# A nanobody against phosphoribosylanthranilate isomerase

The target is a bacterial N-(5'-phosphoribosyl)anthranilate isomerase, an enzyme of tryptophan biosynthesis. The site consists of two helical stretches and nearby loops.

Target sequence: MEPFIKVCGIQTVAEALGAIDAGANTLGFLIGLTHRAEDGISAATGKTIVEAVPDHIRTVLVTHLLDAAEIAEIARSVGVRAIQIHDDLPVVGVLELRRLLPDVELIKAIHVTGEDALQKAQEYEEYVDRLLLDSRTKDRLGGTGQTHDWNLSRKIVQTVSIPVILAGGLKPENVATAIGQVRPAGIDANSGLEQPDGTKDFDKIRAFARFGRQCRFPTT

Starting nanobody: EVQLVESGGGLVQAGGSLRLSCAASGFTGIIAPMTWYRQAPGKEREWVAAISRRGTAHYADSVKGRFTISRDNSKNTVYLQMNSLKPEDTAVYYCNVLGRPPGELAKNYWGQGTQVTVSS

Co-folded model of the target and the binder:
Amino acid sequence: MEPFIKVCGIQTVAEALGAIDAGANTLGFLIGLTHRAEDGISAATGKTIVEAVPDHIRTVLVTHLLDAAEIAEIARSVGVRAIQIHDDLPVVGVLELRRLLPDVELIKAIHVTGEDALQKAQEYEEYVDRLLLDSRTKDRLGGTGQTHDWNLSRKIVQTVSIPVILAGGLKPENVATAIGQVRPAGIDANSGLEQPDGTKDFDKIRAFARFGRQCRFPTT
Amino acid sequence: EVQLVESGGGLVQAGGSLRLSCAASGFTGIIAPMTWYRQAPGKEREWVAAISRRGTAHYADSVKGRFTISRDNSKNTVYLQMNSLKPEDTAVYYCNVLGRPPGELAKNYWGQGTQVTVSS
């Protein structure tokens, strides 16, 4: 199975193509967010970016919406290949998304803030294609650089039967250690791949992606 | 090849009961959630109930307290016990299974449906 190497918070075609050139195979777009999301984009901008990237690139709608029909409408409009459910859409909403969008990959973000994260991962693993382990941010978005408990993340990876993507505070300086401890099937980062001014740092992305190729998901 | 076979539908008077079953075959891996949907004439298909591999059940509000979903993992079979049936429960009931081949994305599999008719 090919490793999942995601760069989130993509805002322009130039950022998307640069991240791909640097070795990302998965791009995250923050669409349909509240006005407090600084790296959010419109559905129209998202569509422009998705149309510009190669067909083999996994394009991910990252959403906090709690209405499956609304999420599906946005996903169709943008033309994404995957949806990252980053808030508390209940299992019945996930089933509805699967019905409305049978060819779209579903990823459930699990906020690793306590032992209930394992219970939540076990609840959702049967309904989605992948889990993503992240922490909540001050802006209600993951990837702000805040590190979560890697011991609990390792326990989740060992317990669930679907691929798990590790996120939350990842950057080139810590990602090799995180991969070694957690043994995820993929990695995701946002702010840890930026220059001080908030623009994407393609050298950081390249280093991140190189480590990400060490990720494995055992086949049985 | 994966096959889903529903059975147990029929005609029943309001207040009566029916038990649906759906046997899944042709899977080589673990069958994840098994789900019942229904479609009344002129309506869109709607979710009714789902049960996880671990036995956790979820129900649509319209059927809570009247329907019970269960599964037998040794037989890859899901059941829907429908009590206190109402005319609005009249529909074709479809079994859905989310199958997960190793290393691949999950796939929806649908049965052919079984008719449930509740007379007033």

All structures and binding outcomes here come from computation, not experiment. Residues are numbered sequentially along each chain, without an antibody numbering scheme. Every change is made in the binder, and each variant is compared with the baseline, the best design so far.

## CDR1 and the helix around target Glu126

Problem: Binder Pro33 in CDR1 rests against target Glu126 and Tyr127, and Thr56 in CDR2 grazes that tyrosine. Does P33K/T56G raise binding?

Solution: It doesn't; predicted binding falls sharply. Lys33 keeps the proline's partners and adds target Leu95, while Gly56 stays marginal. The contacts don't explain the loss, and either change could be responsible.

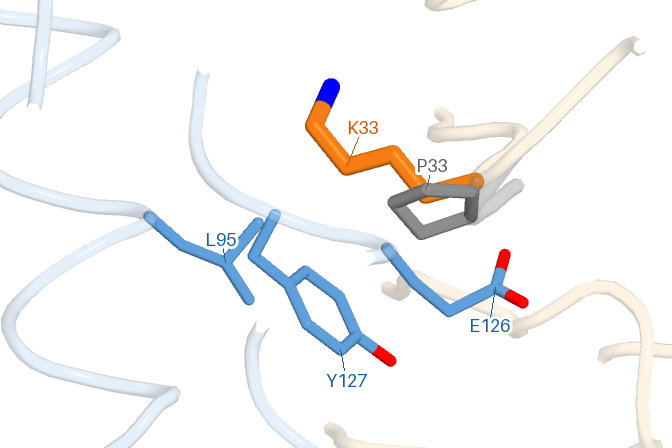
P33K is shown with target Leu95, Glu126 and Tyr127, with the old side chain gray, the new one orange and target residues blue. Dashes in these pictures mark polar contacts in a single prediction; some don't hold up in repeat predictions, and the text doesn't count them.

Problem: Consider P33A alone, at the same contact with target Glu126 and Tyr127. True or false: variant and baseline bind about equally?

Solution: True, as modelled, and the baseline stays. Ala33 keeps both partners, and binder Ser52 and Arg53 make new contacts with target Glu126. A methyl group apparently suffices in this setting.

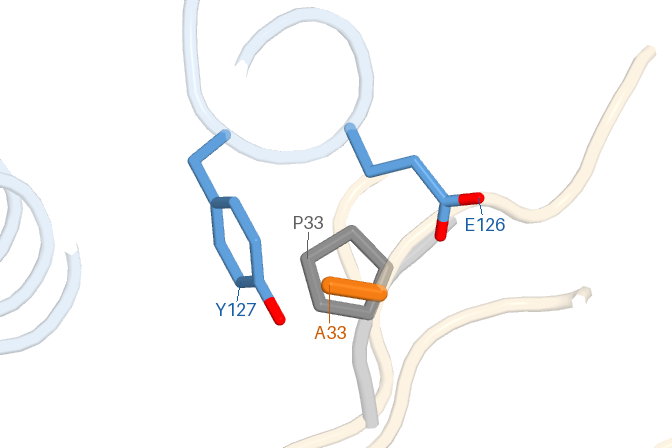
P33A is shown with target Glu126 and Tyr127.

## The CDR loops and the acidic patch

Problem: Binder Arg54 in CDR2 forms salt bridges with target Glu125 and Glu126. In CDR3, Gly103 brushes target Met1, and Leu105 lies against target Glu105 and Asp129. Would R54L/G103A/L105W hurt binding?

Solution: Yes, it is predicted to hurt badly. The variant has no reliable placement on the target. Lost charge pairing and tryptophan's bulk are both plausible causes.

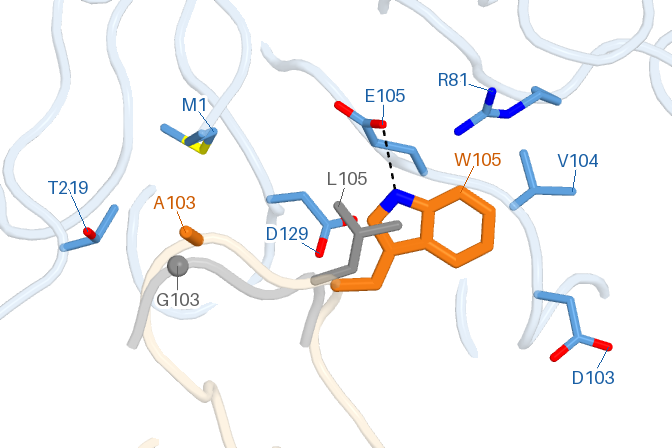
L105W and G103A are shown with target residues including Met1, Glu105 and Asp129.

Problem: Binder Ala32 in CDR1 touches target Glu126, and Arg54 pairs with Glu125 and Glu126. Arg100 in CDR3 pairs with target Asp129, touches Ile162 and hydrogen-bonds to the backbone of Glu125 and Val128. Does A32L/R54A/R100Q raise binding?

Solution: It doesn't; computed binding is far weaker. Leu32 still meets target Glu126, but Ala54 hardly reaches it and Gln100 finds no stable partner. Removing positive charge opposite this acidic patch, with nothing to replace it, is the likely cost.

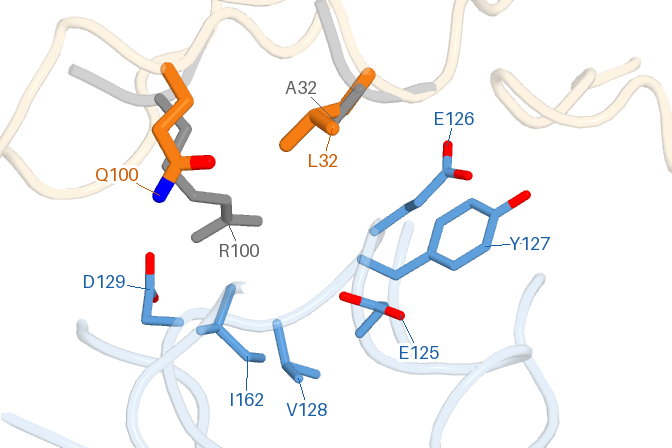
R100Q and A32L are shown with target residues including Glu125, Glu126, Val128 and Asp129.

Problem: Binder Pro33 sits on target Glu126 and Tyr127. In CDR3, the backbone of Ala106 hydrogen-bonds to target Asp129, and Asn108 leans on target Arg98. True or false: P33F/A106N/N108Y binds about as well as the baseline?

Solution: False; it is expected to bind far worse. No dependable pose emerges. Every replacement is larger, so crowding is possible, though no single change can be blamed.

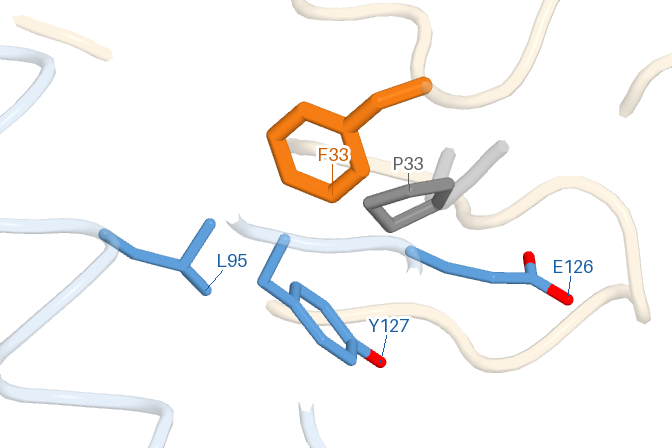
P33F is shown with target Leu95, Glu126 and Tyr127.

## The helix carrying target Arg98 and Arg99

Problem: Binder Ala32 touches target Glu126, and Asn108 touches target Arg98. Would A32F/N108D hurt binding?

Solution: No, it should help, according to the prediction, and this variant becomes the baseline. The binder shifts, placing Phe32 against target Arg98 and Asp108 in a salt bridge with target Arg99. Binder Ser52 and Arg54 gain hydrogen bonds to target Glu126, while Arg100 releases Val128 and Ile162. Added packing and complementary charge may both contribute.

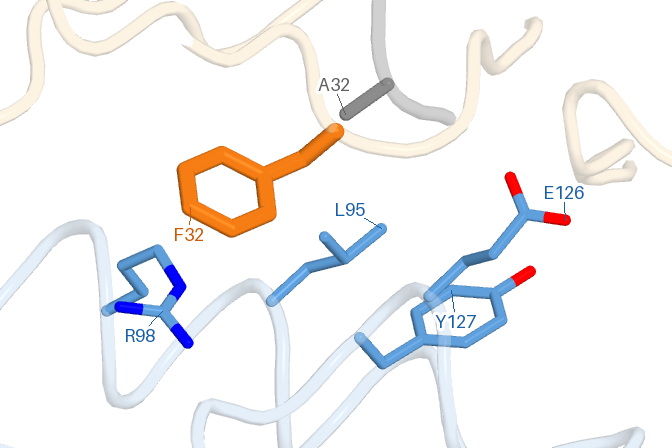
A32F is shown with target Leu95, Arg98, Glu126 and Tyr127, the old binder laid onto the new pose.

Problem: Binder Arg54 pairs with target Glu125 and Glu126, Leu105 now rests on target Pro102 and Asp103, and Asp108 pairs with target Arg99. Does R54Y/L105F/D108K raise binding?

Solution: It doesn't; it lowers predicted binding greatly. The binder docks differently, with Tyr54 only skimming target Gln122 and Glu126, and Phe105 moving to Ile162, Pro163 and Thr220. Lys108 lands beside the positive target Arg98. Trading salt bridges for repulsion probably outweighs the new packing.

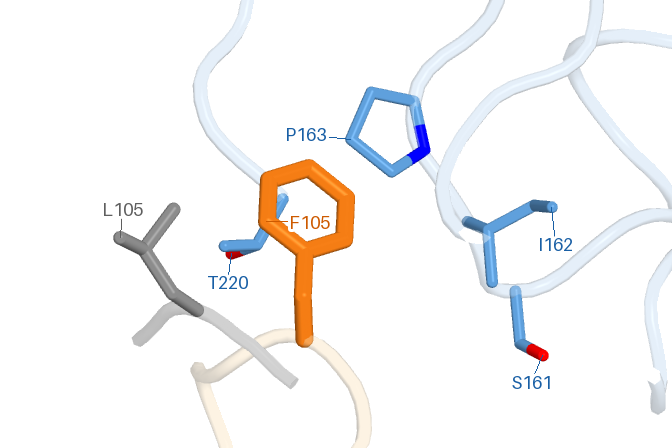
L105F is shown with target Ser161, Ile162, Pro163 and Thr220, the old binder laid onto the new pose.

Problem: Binder Ile51 in CDR2 has no lasting target contact, while Leu98 in CDR3 nestles against target Leu95 and Arg99. True or false: I51F/L98Q and the baseline bind about equally?

Solution: False; the variant is modelled as far weaker, with no trustworthy pose. Glutamine may give up hydrophobic packing without gaining a charge pair, or Phe51 may disturb the nanobody's own structure.

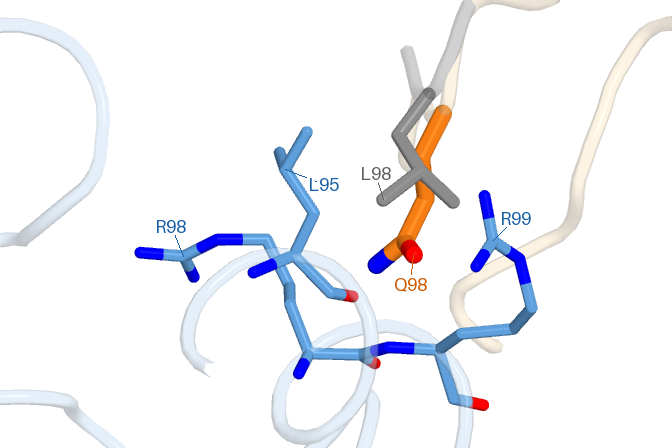
L98Q is shown with target Leu95, Arg98 and Arg99, the variant laid onto the baseline's pose.

Problem: Binder Arg100 pairs with target Asp129 but also lies near the like-charged target Arg98. Binder Ala106 touches target Arg98 and Pro102. Would R100L/A106G hurt binding?

Solution: Yes, a large loss is predicted. The model cannot settle on a pose. Leaving target Asp129 without its positive partner may be the cause, and glycine may also loosen the loop.

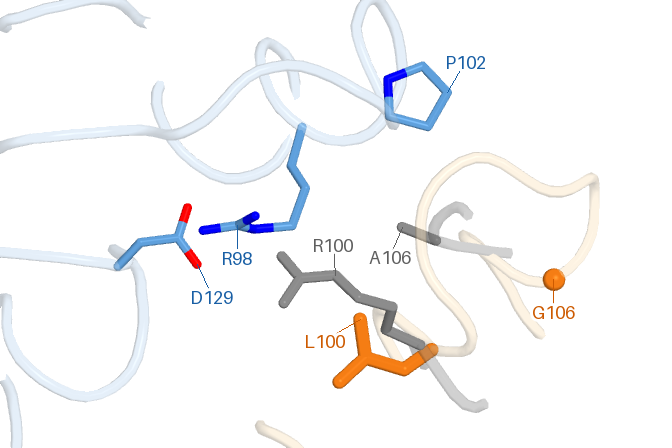
A106G and R100L are shown with target Arg98, Pro102 and Asp129, the variant laid onto the baseline's pose.

Problem: Binder Pro33 contacts target Glu126 and Tyr127, Ser52 in CDR2 hydrogen-bonds to Glu126, and Asp108 pairs with target Arg99. Does P33M/S52I/D108P raise binding?

Solution: It doesn't; expected binding drops steeply, and the placement is uncertain. Isoleucine cannot supply serine's side-chain hydrogen bond, nor proline aspartate's charge, which may account for the loss.

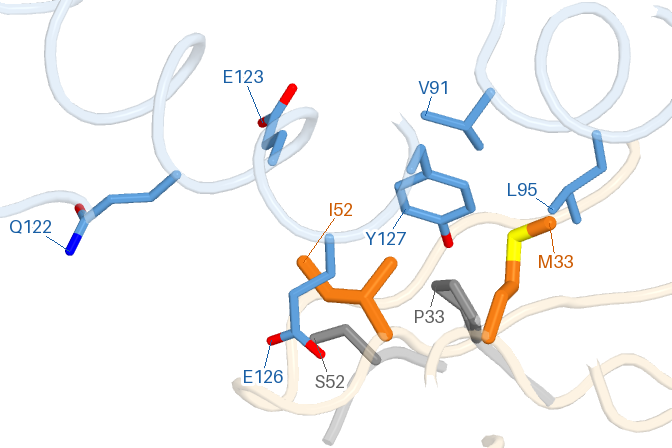
P33M and S52I are shown with target residues including Leu95, Glu126 and Tyr127, the variant laid onto the baseline's pose.

## CDR3, CDR1 and the surface around target Tyr127

Problem: Binder Leu105 lies on target Pro102 and Asp103. True or false: L105P and the baseline bind about equally?

Solution: False; the variant is predicted to bind better and becomes the baseline. Pro105 keeps the same partners, and binder Ala106 gains a backbone-to-backbone hydrogen bond with target Pro102. Binder Arg54 reaches the backbone of target Thr159, though Phe32 leaves target Arg98 and Ser52 loses its bond to Glu126. Proline restricts backbone rotation, so it may hold CDR3 in a useful shape.

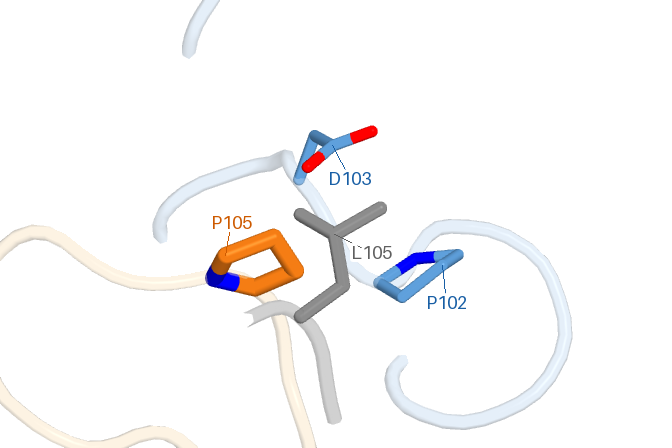
L105P is shown with target Pro102 and Asp103.

Problem: Binder Leu98 contacts target Leu95, Arg98 and Arg99, while binder Gly99 has no stable partner. Binder Arg100 pairs with target Asp129 and touches target Arg98 and Glu105. Would L98R/G99F/R100A hurt binding?

Solution: Yes, the computed loss is large. The pose shifts, and binder Arg98 takes over the salt bridge to target Asp129, close to the target's own Arg98. Neither Phe99 nor Ala100 holds a contact. Binder Pro33 loses target Tyr127, and Arg54 loses its pairing with Glu125. Replacing flexible glycine with a bulky ring may strain CDR3, but that change is not isolated.

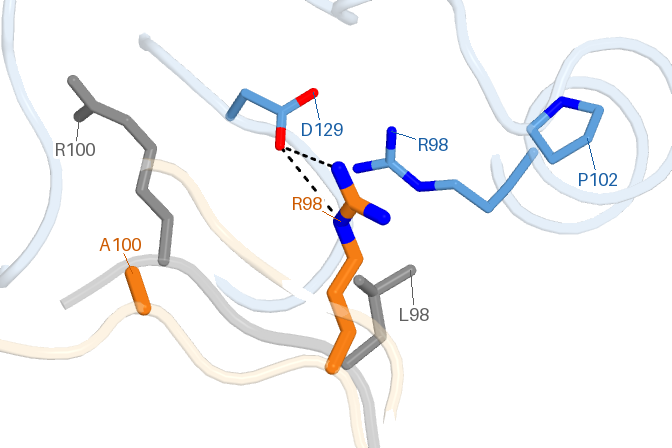
L98R and R100A are shown with target Arg98, Pro102 and Asp129, the old binder laid onto the new pose.

Problem: Binder Pro33 still rests on target Glu126 and Tyr127. Does P33A raise binding on the present baseline?

Solution: It doesn't; predicted binding is far lower. Ala33 leaves both partners for target Leu95. Binder Phe32 gains target Arg98 and Tyr127, but binder Arg54 loses its bond to Thr159. The same change was neutral earlier, so its effect seems to depend on the surrounding residues.

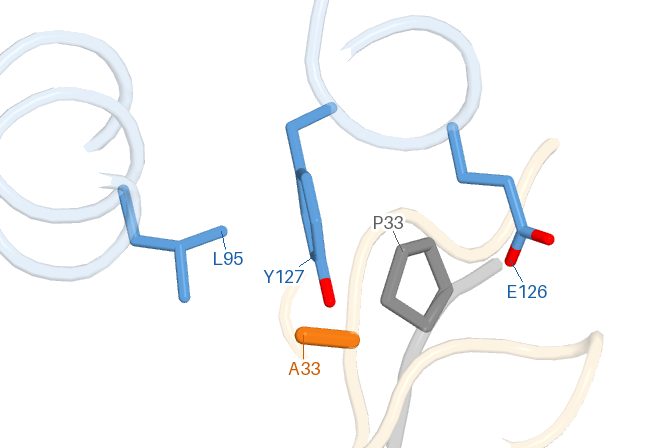
P33A is shown with target Leu95, Glu126 and Tyr127.

Problem: Binder Pro33 touches target Glu126 and Tyr127, Leu98 touches target Leu95, Arg98 and Arg99, and Arg100 pairs with target Asp129. True or false: P33A/L98R/R100A binds about as well as the baseline?

Solution: False; it is modelled to bind better and becomes the baseline. In a shifted pose, the backbone of Ala33 hydrogen-bonds to target Glu126, and Phe32 settles on Glu125, Glu126 and Ile162. Despite the nearby target Arg98, binder Arg98 pairs with Asp129, lies on Tyr127 and bonds to the backbone of Val128. Ala100 has no lasting contact.

Since P33A alone fares badly, the changes appear to cooperate. Alanine frees a backbone NH that proline lacks, and the relocated arginine keeps target Asp129 paired. Unlike L98R/G99F/R100A, this variant also retains binder Gly99.

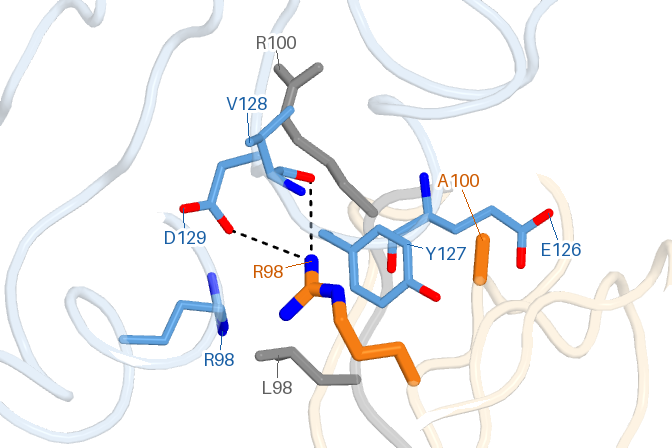
L98R and R100A are shown with target Arg98, Glu126, Tyr127, Val128 and Asp129, the old binder laid onto the new pose.

Problem: Binder Ala33 bonds through its backbone to target Glu126 and touches Tyr127, while Ala106 just reaches target Ile162. Would A33S/A106T hurt binding?

Solution: No, the prediction shows no real effect, and the baseline stays. Ser33 keeps alanine's contacts and adds a hydrogen bond to the backbone of target Glu126, while Thr106 remains peripheral. The extra bond may merely repay the cost of taking a hydroxyl out of water.

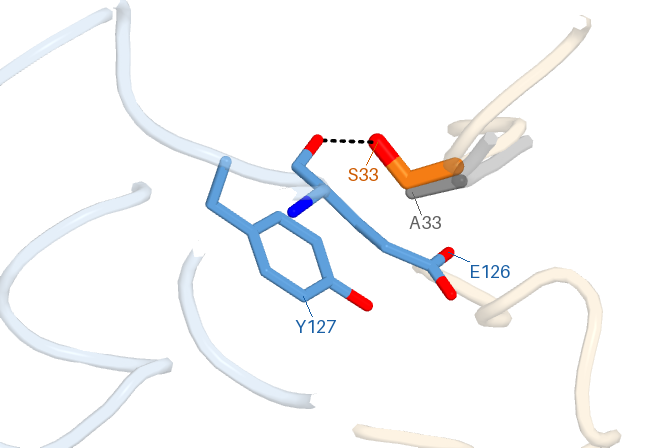
A33S is shown with target Glu126 and Tyr127.

## What the target wants

The best design carries A32F/P33A/L98R/R100A/L105P/N108D. It is predicted to bind far better than the starting nanobody, with a confidently modelled interface.

Final sequence: EVQLVESGGGLVQAGGSLRLSCAASGFTGIIFAMTWYRQAPGKEREWVAAISRRGTAHYADSVKGRFTISRDNSKNTVYLQMNSLKPEDTAVYYCNVRGAPPGEPAKDYWGQGTQVTVSS

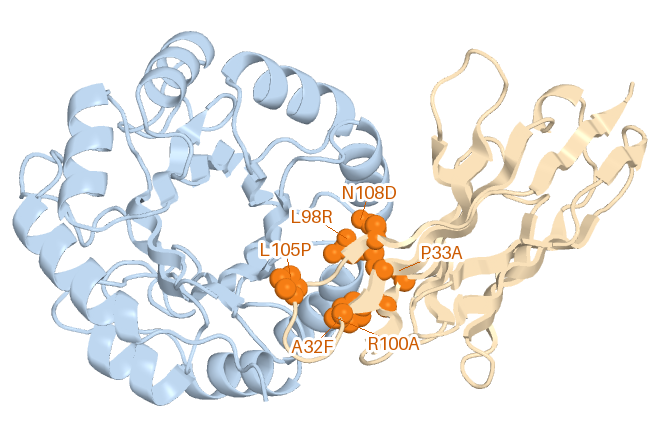
The whole final complex is shown with the target pale blue, the binder pale orange and side chains that differ from the start as orange spheres.

The predictions favor positive side chains facing the target's acidic patch. Binder Arg53 pairs with target Glu125, and binder Arg98 with Asp129. Beside them, the model favors an aromatic ring at binder position 32, covering target Glu125, Glu126, Ser161 and Ile162. In this arrangement, position 33 suits a small residue whose backbone can bond to target Glu126.

On the other helix, binder Trp47, Ala50 and His58 cover the hydrophobic patch of target Val91, Val92 and Leu95, although none was varied. The predictions favor an acidic residue at binder position 108, where aspartate ends up paired with target Arg98, and proline at 105, which ends up against target Met1.

They argue against leaving target Asp129 without an arginine partner or placing positive charge at binder position 108. Bulky replacements at binder positions 33, 99 and 105 also score poorly in the predictions, though each is seen only alongside other changes. Judge every change in its context, because P33A alone is predicted to be neutral on one baseline and harmful on another, yet it belongs to the best design.